# Swaps in a nanobody against a PadR-family protein

The target is the transcription regulator PadR N-terminal domain-containing protein from Alphaproteobacteria.

Target sequence: MKRNRPLSSQAQDLLAILASAPNDWCYGYELMKATGIKSGTLYPVLMRLDERGLLESKWTPPDVEGKPPRHAYRLTDAGLKAAREVKASSPTLTSFKEQTA

Starting nanobody, numbered sequentially along the chain: QVQLVESVGGLVQPGDSLRLSCAASGPNVLIILMAWFRQVPGKEREFVSHINAVGKTKYADSVEGRFTISRDSAKRTVYLQMNTLAPEDTAAYYCAAGALGSGGDPDGDDFDSWGQGTLVTVSS

Predicted starting complex, target first:
């Protein structure tokens, strides 16, 4: 379908990371560490994934008193499907090298 | 919590190269960040390099261009290729890892697991 734009490489990275722990709620700071995406880019990308129905978010209370609450993120069922499609089509160069060894 | 085991370091001459490895074992959690730090006795531990889950790297200014960090995604192993070694690179080198879902403090340390360290000595 031509109106379904391909996901950016940053969005694909986030889907792959979240799919690696699909039952866990992941914080934005963990996603920044995992991907190197800065907060000014990370949260807009997460919002676009949420708008596409690929993830859900919730507020969690802080572990340390006096700190602000944190958003945590998890893939929806649609997000998991999208992540599997990205994995199946994506990192062939590194995987191809390993297969020839 | 994952366990980190560094390779044996060594004694080398100035200008030599040495490759360190660090293998992670333990529970099946995603390691989202792996790093090398080093410490000279009597000084604070300093950052050397890190690599994240998607392969992006960062280096301390003192090693950039000489050291290369890499990751074997299949083996949960990180490597540090150290070229053009100099006496000031003599230190204990530590591997560190941060896992997804630790639930830690956002203002806390990026790393929740540390190796025991391995000594690299560059003679003068």
């Amino acid at each position: 379908m031509k109106r379904n734009r391909p996901l950016s490489s940053q969005a694909q990275d986030l889907l792959a990371i979240l799919a690696s722990a699909p039952n866990d709620w992941c914080y934005g700071y963990e996603l920044m560490k995992a991907t190197g995406i800065k907060s000014g880019t990370l949260y807009p990308v997460l919002m676009r994934l949420d708008e596409r129905g690929l993830l859900e978010s919730k507020w969690t209370p802080p572990d340390v008193e006096g700190k602000p609450p944190r958003h945590a993120y998890r893939l929806t069922d649609a997000g998991l499907k999208a992540a599997r499609e990205v994995k199946a089509s994506s990192p062939t160069l590194t995987s191809f090298k390993e297969q020839t060894a | 919590q994952v366990q980190l085991v560094e390779s044996v370091g060594g004694l080398v001459q100035p200008g030599d190269s040495l490759r360190l490895s660090c293998a992670a074992s333990g529970p099946n959690v995603l390691i989202i960040l792996m790093a090398w730090f080093r410490q000279v006795p009597g000084k604070e531990r300093e950052f050397v390099s890190h690599i994240n889950a998607v392969g992006k790297t960062k280096y301390a200014d003192s090693v950039e261009g000489r050291f290369t960090i890499s990751r074997d995604s299949a083996k949960r192993t990180v490597y540090l290729q150290m070229n053009t070694l100099a006496p000031e690179d003599t230190a204990a080198y530590y591997c560190a890892a941060g896992a997804l879902g630790s639930g830690g403090d956002p203002d806390g340390d990026d790393f929740d697991s540390w190796g025991q360290g391995t000594l690299v000595t560059v003679s003068s």

All structures and binding effects described here are computed predictions, and none has been measured.

## D105G

Binder Asp105, in CDR3, only grazes target Tyr29 and Arg70. Swapping it for glycine is likely an improvement, by prediction. This candidate becomes the template, the best design so far, on which further swaps are made.

Gly105 brushes the same residues and target Lys33, and the pose shifts. Binder Val54 gains contact with target Ile17 and binder Leu100 with target Asp24, while the backbone of binder Gly104 loses its hydrogen bond to target Arg70. Glycine's flexibility may let the loop settle in a way that benefits other positions.

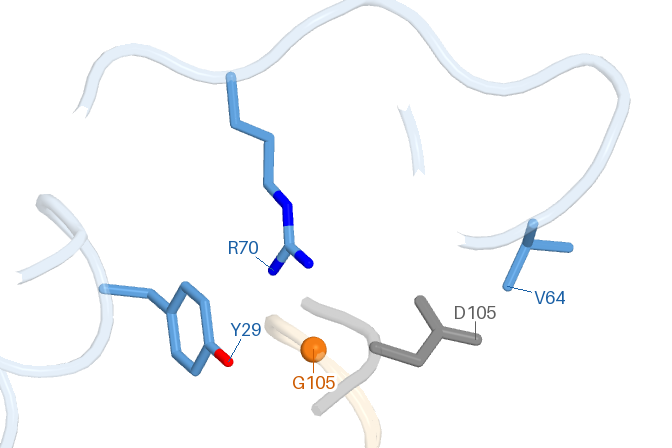
D105G beside target Tyr29, Val64 and Arg70, with the old side chain in gray, the new residue in orange and target residues in blue. These views use one predicted model apiece and draw its polar contacts as dashes; the description keeps to bonds found in a majority of the models.

## G105P

Proline replaces binder Gly105, which lies lightly against target Tyr29, Lys33 and Arg70. With G105P, the binder is predicted to underperform the template, so glycine stays.

Pro105 only skims target Val64, the pose moves, and binder Leu100 loses target Asp24. Proline restricts the backbone, which fits the idea that this part of the loop needs freedom to bend.

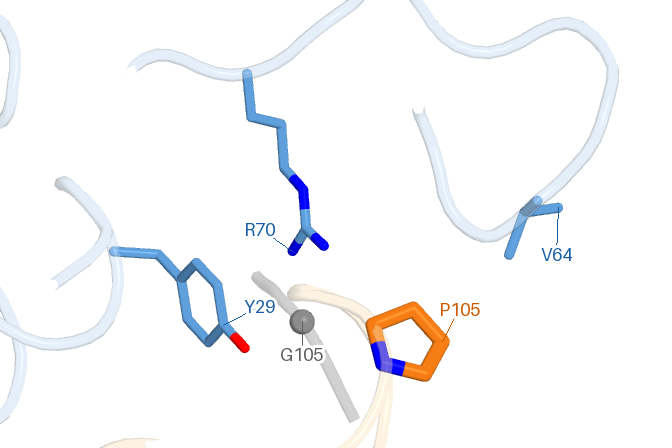
G105P with target Tyr29, Val64 and Arg70.

## K56Q and G103S

Binder Lys56 in CDR2, hydrogen-bonded to the backbone of target Thr35, becomes glutamine. Binder Gly103 in CDR3, just within reach of target Tyr29, becomes serine. The prediction is that the pair greatly weakens binding to the target, and neither swap is kept.

The nanobody adopts a different pose. Gln56 now rests against target Ala21 and Asp24 and hydrogen-bonds to the backbone of Trp25, while Ser103 has no lasting partner. Losing the lysine or stiffening CDR3 could each disfavor the earlier arrangement.

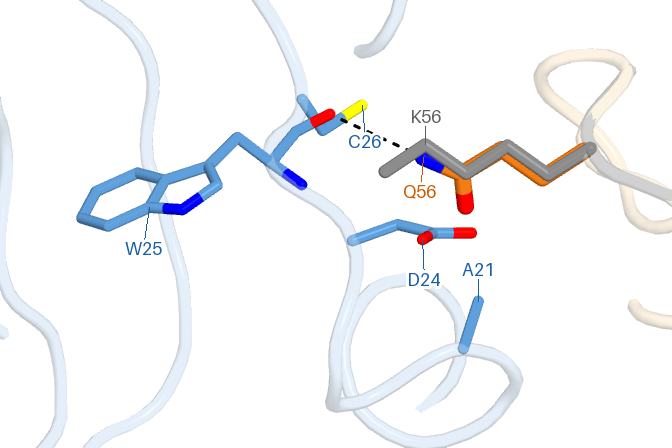
K56Q near target Ala21, Asp24, Trp25 and Cys26, with the old binder laid onto the new pose.

## G98R and G105D

In CDR3, binder Gly98, which has no stable target contact, becomes arginine. Binder Gly105, grazing target Tyr29, Lys33 and Arg70, returns to aspartate. For this variant, predicted affinity falls relative to the template, which stands.

Arg98 only brushes target Tyr29 and Glu30, and Asp105 holds no contact. The pose shifts, and binder Asp110 no longer lies against target Lys33. Undoing D105G could account for the decline, so the effect of arginine itself is unclear.

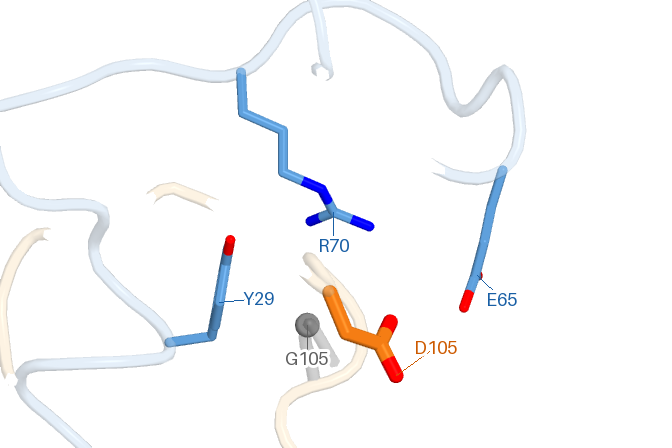
G105D with target Tyr29, Glu65 and Arg70.

## S102R

Binder Ser102, in CDR3, makes only faint contact with target Glu30. S102R: no predicted change in binding. The template keeps serine.

Arg102 is just as loosely associated with Glu30. Opposite charges are available, but no salt bridge appears, perhaps because the loop does not aim the side chain at the acid.

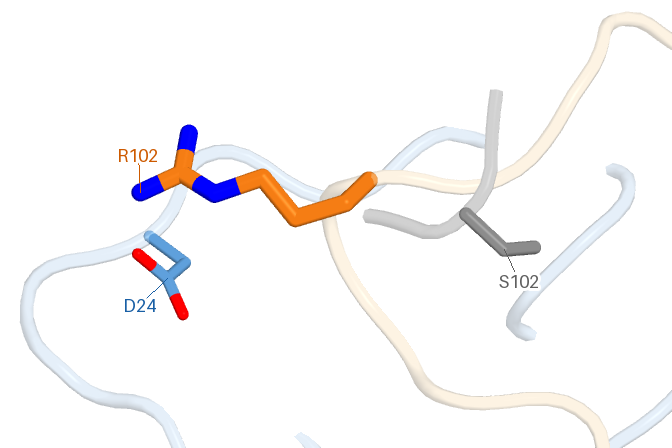
S102R near target Asp24, with the old binder laid onto the new pose.

## L30F and S102G

Binder Leu30 in CDR1, resting on target Ser20, becomes phenylalanine, and binder Ser102, skimming target Glu30, becomes glycine. Modelled binding after these swaps is worse than that of the template, and both are dropped.

Phe30 reaches target Ile17, Ser20 and Lys97, and binder Arg76 gains a salt bridge to target Glu98. Gly102 has no persistent contact. The interface gains contacts overall, so they do not explain the decline.

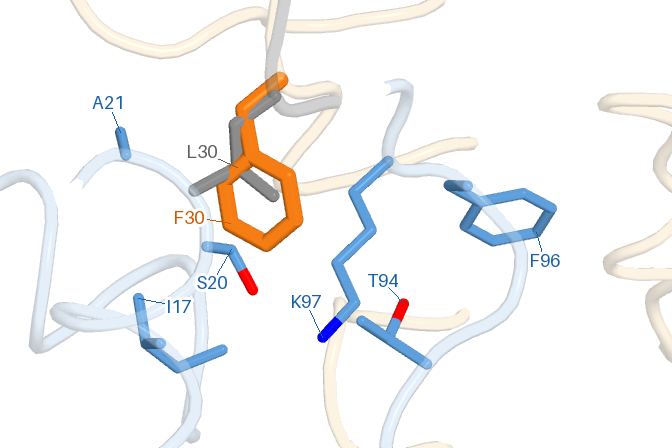
L30F among target Ile17, Ser20, Ala21, Thr94, Phe96 and Lys97.

## G98A and L100I

Binder Gly98, without a regular target partner, becomes alanine. Nearby in CDR3, Leu100, which lies against target Asp24, Cys26 and Glu30, becomes isoleucine. G98A with L100I is a predicted improvement, and both swaps enter the template.

Ala98 still makes no lasting contact, and Ile100 keeps target Cys26 and Glu30. Binder Ile32 gains contact with target Lys33, while binder Asp110 loses its packing and salt bridge with that lysine. Alanine and the beta-branched isoleucine may steady the loop, but the contacts give no clear explanation and neither swap can be credited alone.

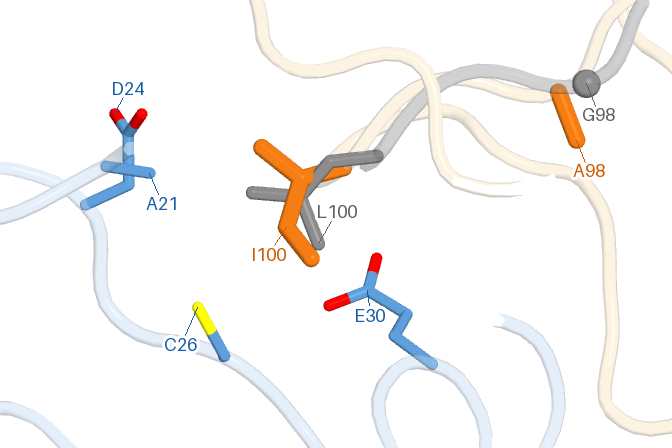
L100I and G98A with target Ala21, Asp24, Cys26 and Glu30.

## I32H and K56H

Histidine replaces both binder Ile32 in CDR1, which sits against target Glu30, Lys33 and Ala34, and binder Lys56, which hydrogen-bonds to the backbone of target Thr35. This candidate is predicted to underperform the template by a wide margin and is set aside.

No reliable pose emerges, so there are no new contacts to read. A polar ring may fit poorly where an aliphatic side chain meets the target helix, though the loss of Lys56 may also matter.

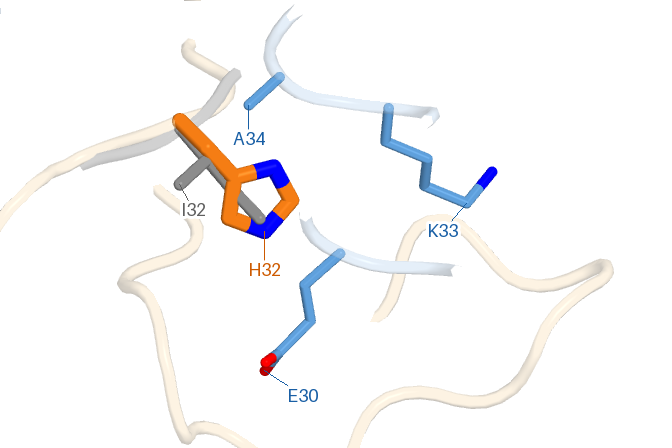
I32H with target Glu30, Lys33 and Ala34.

## V54T

Binder Val54, in CDR2, nestles among target Asp13, Ile17 and Thr35, and its backbone hydrogen-bonds to that of Ala34. In the model, V54T weakens binding to the target, so valine stays.

Thr54 keeps the backbone bond and adds a hydrogen bond to the backbone of target Thr35, but it loses Ile17. Threonine is close to valine in shape, with a hydroxyl in place of a methyl. The new bond probably fails to repay the lost hydrophobic contact and the cost of taking that hydroxyl out of water.

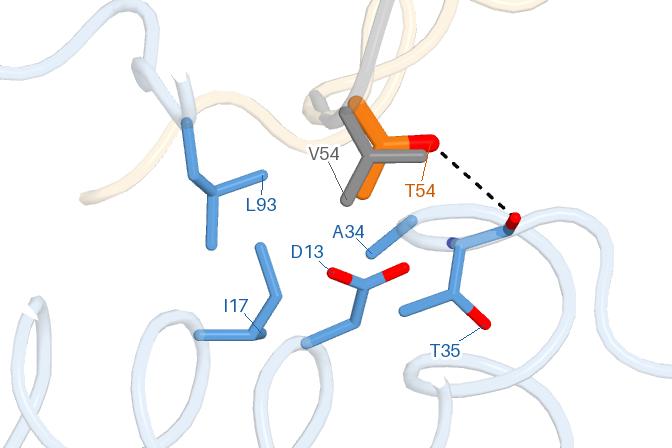
V54T among target Asp13, Ile17, Ala34, Thr35 and Leu93.

## N28L and A53H

Binder Asn28 in CDR1, grazing target Glu98, becomes leucine. Binder Ala53 in CDR2, which sits against target Ala34 and shares a backbone hydrogen bond with it, becomes histidine. For this variant, expected affinity falls sharply relative to the template, and neither swap is retained.

The binder cannot be placed with confidence. Where backbones approach closely enough to bond, a histidine ring may have no room, although a contribution from N28L cannot be excluded.

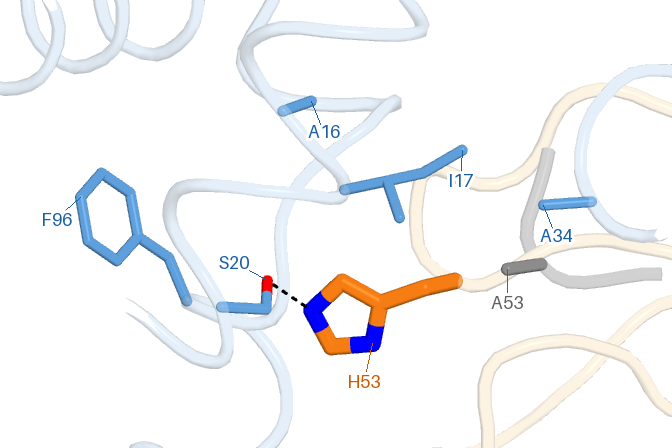
A53H among target Ala16, Ile17, Ser20, Ala34 and Phe96.

## A53N and K56Y

This candidate changes binder Ala53, paired backbone to backbone with target Ala34, and binder Lys56, hydrogen-bonded to the backbone of target Thr35. A53N with K56Y: a far worse predicted binder. The template is unchanged.

The pose is again uncertain. Both candidates that enlarge Ala53 fare badly, which suggests a tight space, but each carries a second swap that could share the blame.

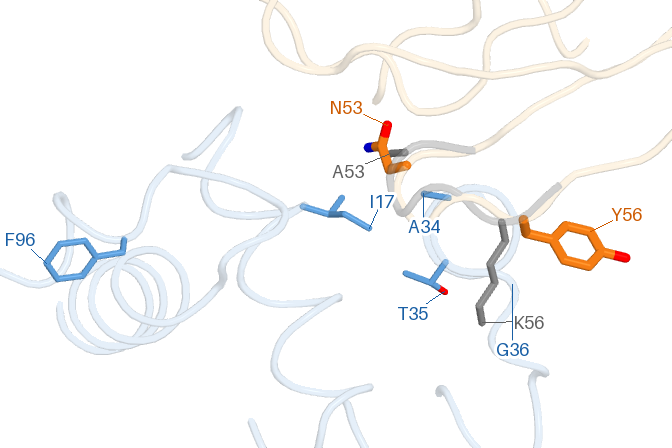
A53N and K56Y with target Ile17, Ala34, Thr35, Gly36 and Phe96.

## I32L and N52Y

Binder Ile32, against target Glu30, Lys33 and Ala34, becomes leucine. Tyrosine replaces binder Asn52 in CDR2, which hydrogen-bonds to the backbone of target Lys33 and Ala34 and contacts Ala34 and Thr35. Computed binding after these swaps is better than that of the template, and both are carried forward.

Leu32 keeps the same partners. Tyr52 gives up the hydrogen bonds and spreads over target Lys33, Ala34, Thr35 and Gly36 at the end of the helix. The pose shifts: binder Lys56 gains a salt bridge to target Asp13, while binder Leu30 leaves target Ser20 and binder Ile100 leaves target Glu30. The broad aromatic contact and new charge pair plausibly outweigh those losses, though the share of each swap is unknown.

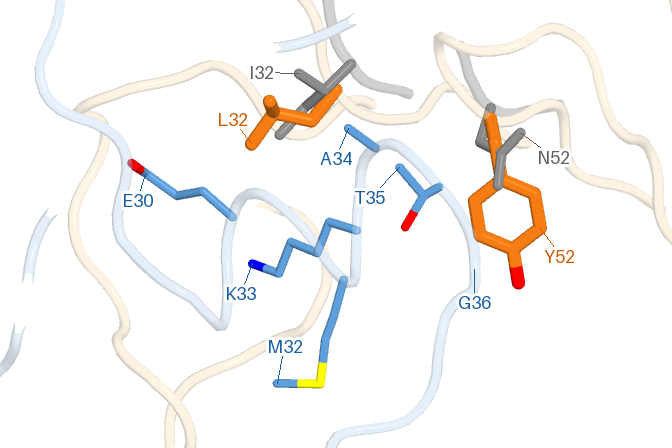
N52Y and I32L along target Glu30, Met32, Lys33, Ala34, Thr35 and Gly36.

## L32I and V54L

Binder Leu32, on target Glu30, Lys33 and Ala34, reverts to isoleucine. Binder Val54, touching target Asp13, Ile17 and Thr35 and backbone-bonded to Ala34, becomes leucine. The pair is predicted to be a large setback and is discarded.

Ile32 retains the contacts of leucine, and binder Ile100 regains target Glu30. Leu54 meets target Asp13, Ile17 and Phe96 but loses Thr35 and the backbone bond to Ala34. The longer side chain may push CDR2 away from the helix end, with the reversion possibly adding to the cost.

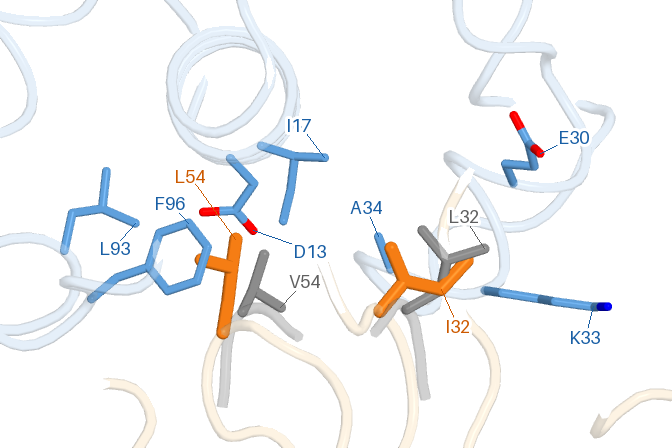
V54L and L32I with target Asp13, Ile17, Glu30, Lys33, Ala34 and Phe96.

## K56Y and G101D

Binder Lys56, salt-bridged to target Asp13, becomes tyrosine. Binder Gly101 in CDR3, whose backbone hydrogen-bonds to target Glu30, becomes aspartate. With both swaps, the binder is expected to underperform the template, so neither is kept.

Tyr56 lies against Asp13 and hydrogen-bonds to it, but the charge pairing is gone. Asp101 preserves the backbone bond while bringing a negative charge close to target Asp24 and Glu30. Both changes look electrostatically unfavorable, and either could cause the decline.

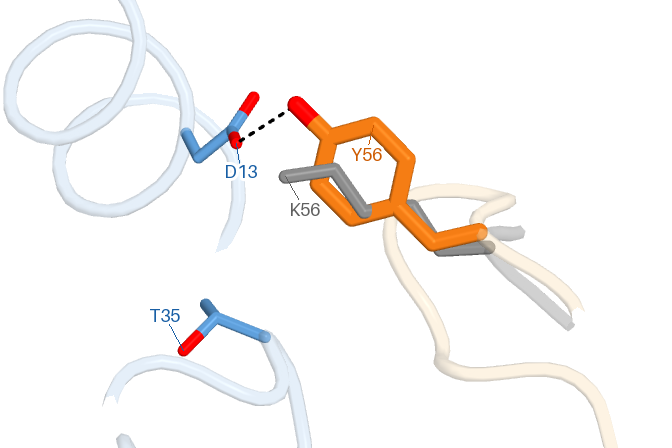
K56Y beside target Asp13 and Thr35.

## L32I and L33I

Isoleucine replaces neighboring leucines in the binder's CDR1: Leu32, which rests on target Glu30, Lys33 and Ala34, and Leu33, which only brushes target Lys33. By prediction, the pair weakens binding to the target, and both leucines stay.

Each position keeps its partners, but the pose moves. Binder Leu30 regains target Ser20, the backbone of binder Gly105 hydrogen-bonds to target Lys33, and binder Ile100 loses a contact it has in the template with target Asp24. These exchanges offer no clear cause, though branching closer to the backbone may alter how CDR1 sits.

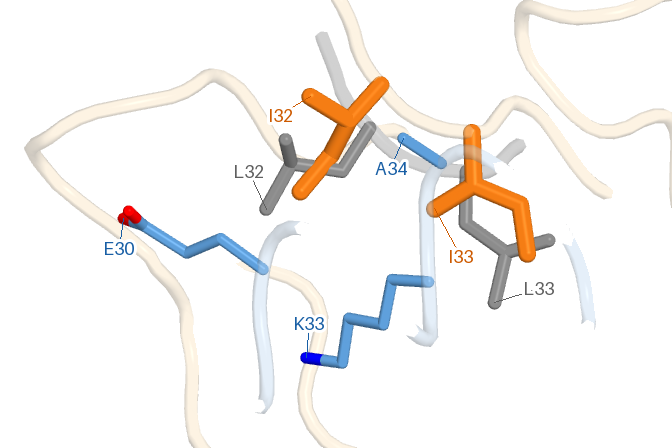
L32I and L33I with target Glu30, Lys33 and Ala34.

## L32G

This swap removes the side chain of binder Leu32, which covers target Glu30, Lys33 and Ala34. For the L32G variant, predicted affinity falls steeply relative to the template, which keeps leucine.

Gly32 scarcely reaches Lys33 and Ala34. In the shifted pose, binder Ile100 trades target Asp24 for Glu30, and the backbone of binder Gly104 hydrogen-bonds to target Tyr29. As a lone swap, this points directly to the importance of position 32, probably because its side chain buries Ala34 and the nonpolar stems of Glu30 and Lys33.

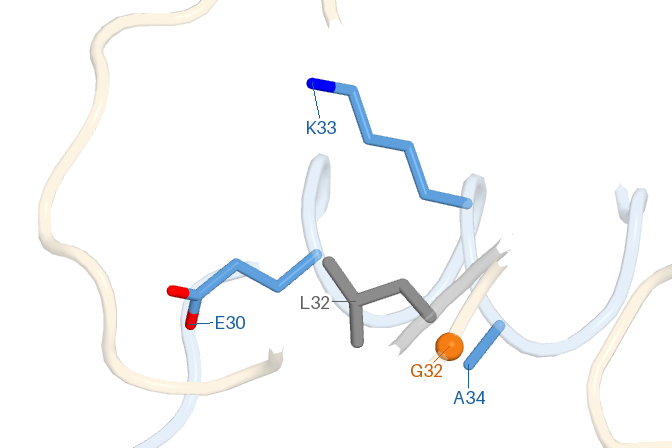
L32G with target Glu30, Lys33 and Ala34.

## L32F and P106M

Binder Leu32, on the same Glu30, Lys33 and Ala34 patch of the target, becomes phenylalanine. Binder Pro106 in CDR3, lying against target Tyr29, becomes methionine. Modelled binding after these swaps is far worse than that of the template, and both are dropped.

No dependable pose is found. Phenylalanine may be too bulky for the patch, or losing proline may loosen CDR3, and this candidate cannot distinguish the two.

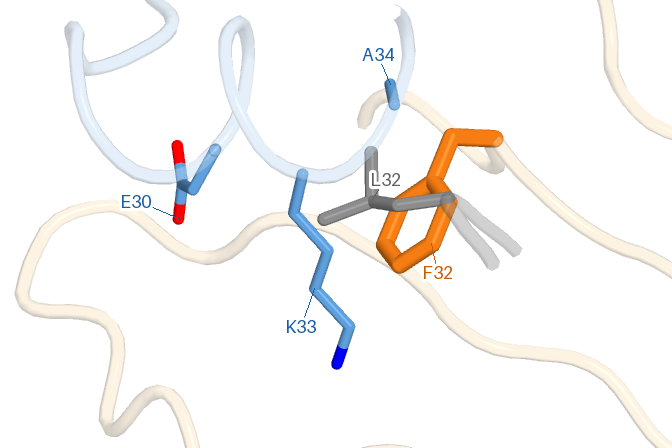
L32F with target Glu30, Lys33 and Ala34.

## V54F

Phenylalanine replaces binder Val54, which fits among target Asp13, Ile17 and Thr35 and bonds to the backbone of Ala34. V54F: a much worse binder in the prediction. Valine remains.

The binder has no well-defined placement. The ring is probably too large to let the backbones pair, in line with the bond lost when leucine occupies this position.

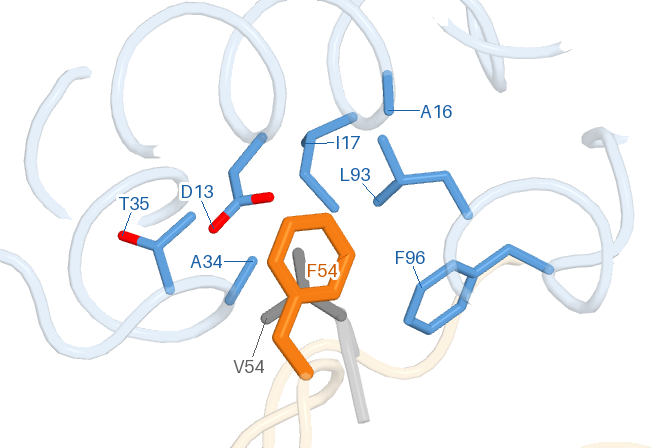
V54F among target Asp13, Ala16, Ile17, Ala34, Thr35, Leu93 and Phe96.

## The final template

The best design carries I32L, N52Y, G98A, L100I and D105G. It is predicted to bind far better than the starting nanobody, and its interface is modelled with confidence.

Final sequence: QVQLVESVGGLVQPGDSLRLSCAASGPNVLILLMAWFRQVPGKEREFVSHIYAVGKTKYADSVEGRFTISRDSAKRTVYLQMNTLAPEDTAAYYCAAAAIGSGGGPDGDDFDSWGQGTLVTVSS

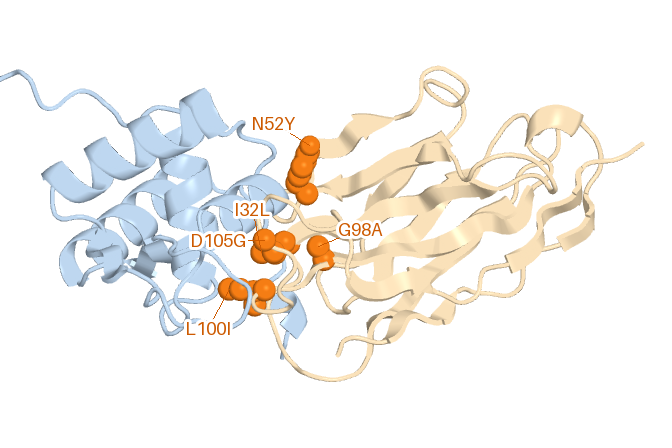
The whole final complex, with the target in pale blue, the binder in pale orange and side chains that differ from the start as orange spheres.

## What the predictions favor

The predictions favor a close fit around the target helix end from Glu30 to Gly36. Binder position 32 suits a medium aliphatic side chain. Leucine appears preferable to isoleucine, although the two are never compared alone. Tyrosine at 52, introduced together with that leucine, covers target Lys33 through Gly36. Binder Ala53 and Val54 bond to the backbone of target Ala34, and the results favor a small residue at 53 and a compact hydrophobic one at 54 that reaches target Ile17. A positive charge at binder position 56 complements target Asp13, though every replacement of that lysine comes with another swap.

In CDR3, the favored arrangement has alanine at 98, Ile100 against target Asp24 and Cys26, the Gly101 backbone bonded to target Glu30, a flexible glycine at 105 and Pro106 against target Tyr29. Elsewhere, binder Ile31, Ala53 and framework Arg71 meet target Phe96.

The clearest things to avoid in the binder, each seen as a single swap, are glycine at 32, threonine or phenylalanine at 54, and proline or aspartate at 105. Paired swaps also argue against rings at 32, larger residues at 53, leucine at 54 and an acid at 101 near target Asp24 and Glu30. Extra contacts alone do not ensure better predicted binding, and the favored designs keep the snug packing and backbone pairing at target Ala34.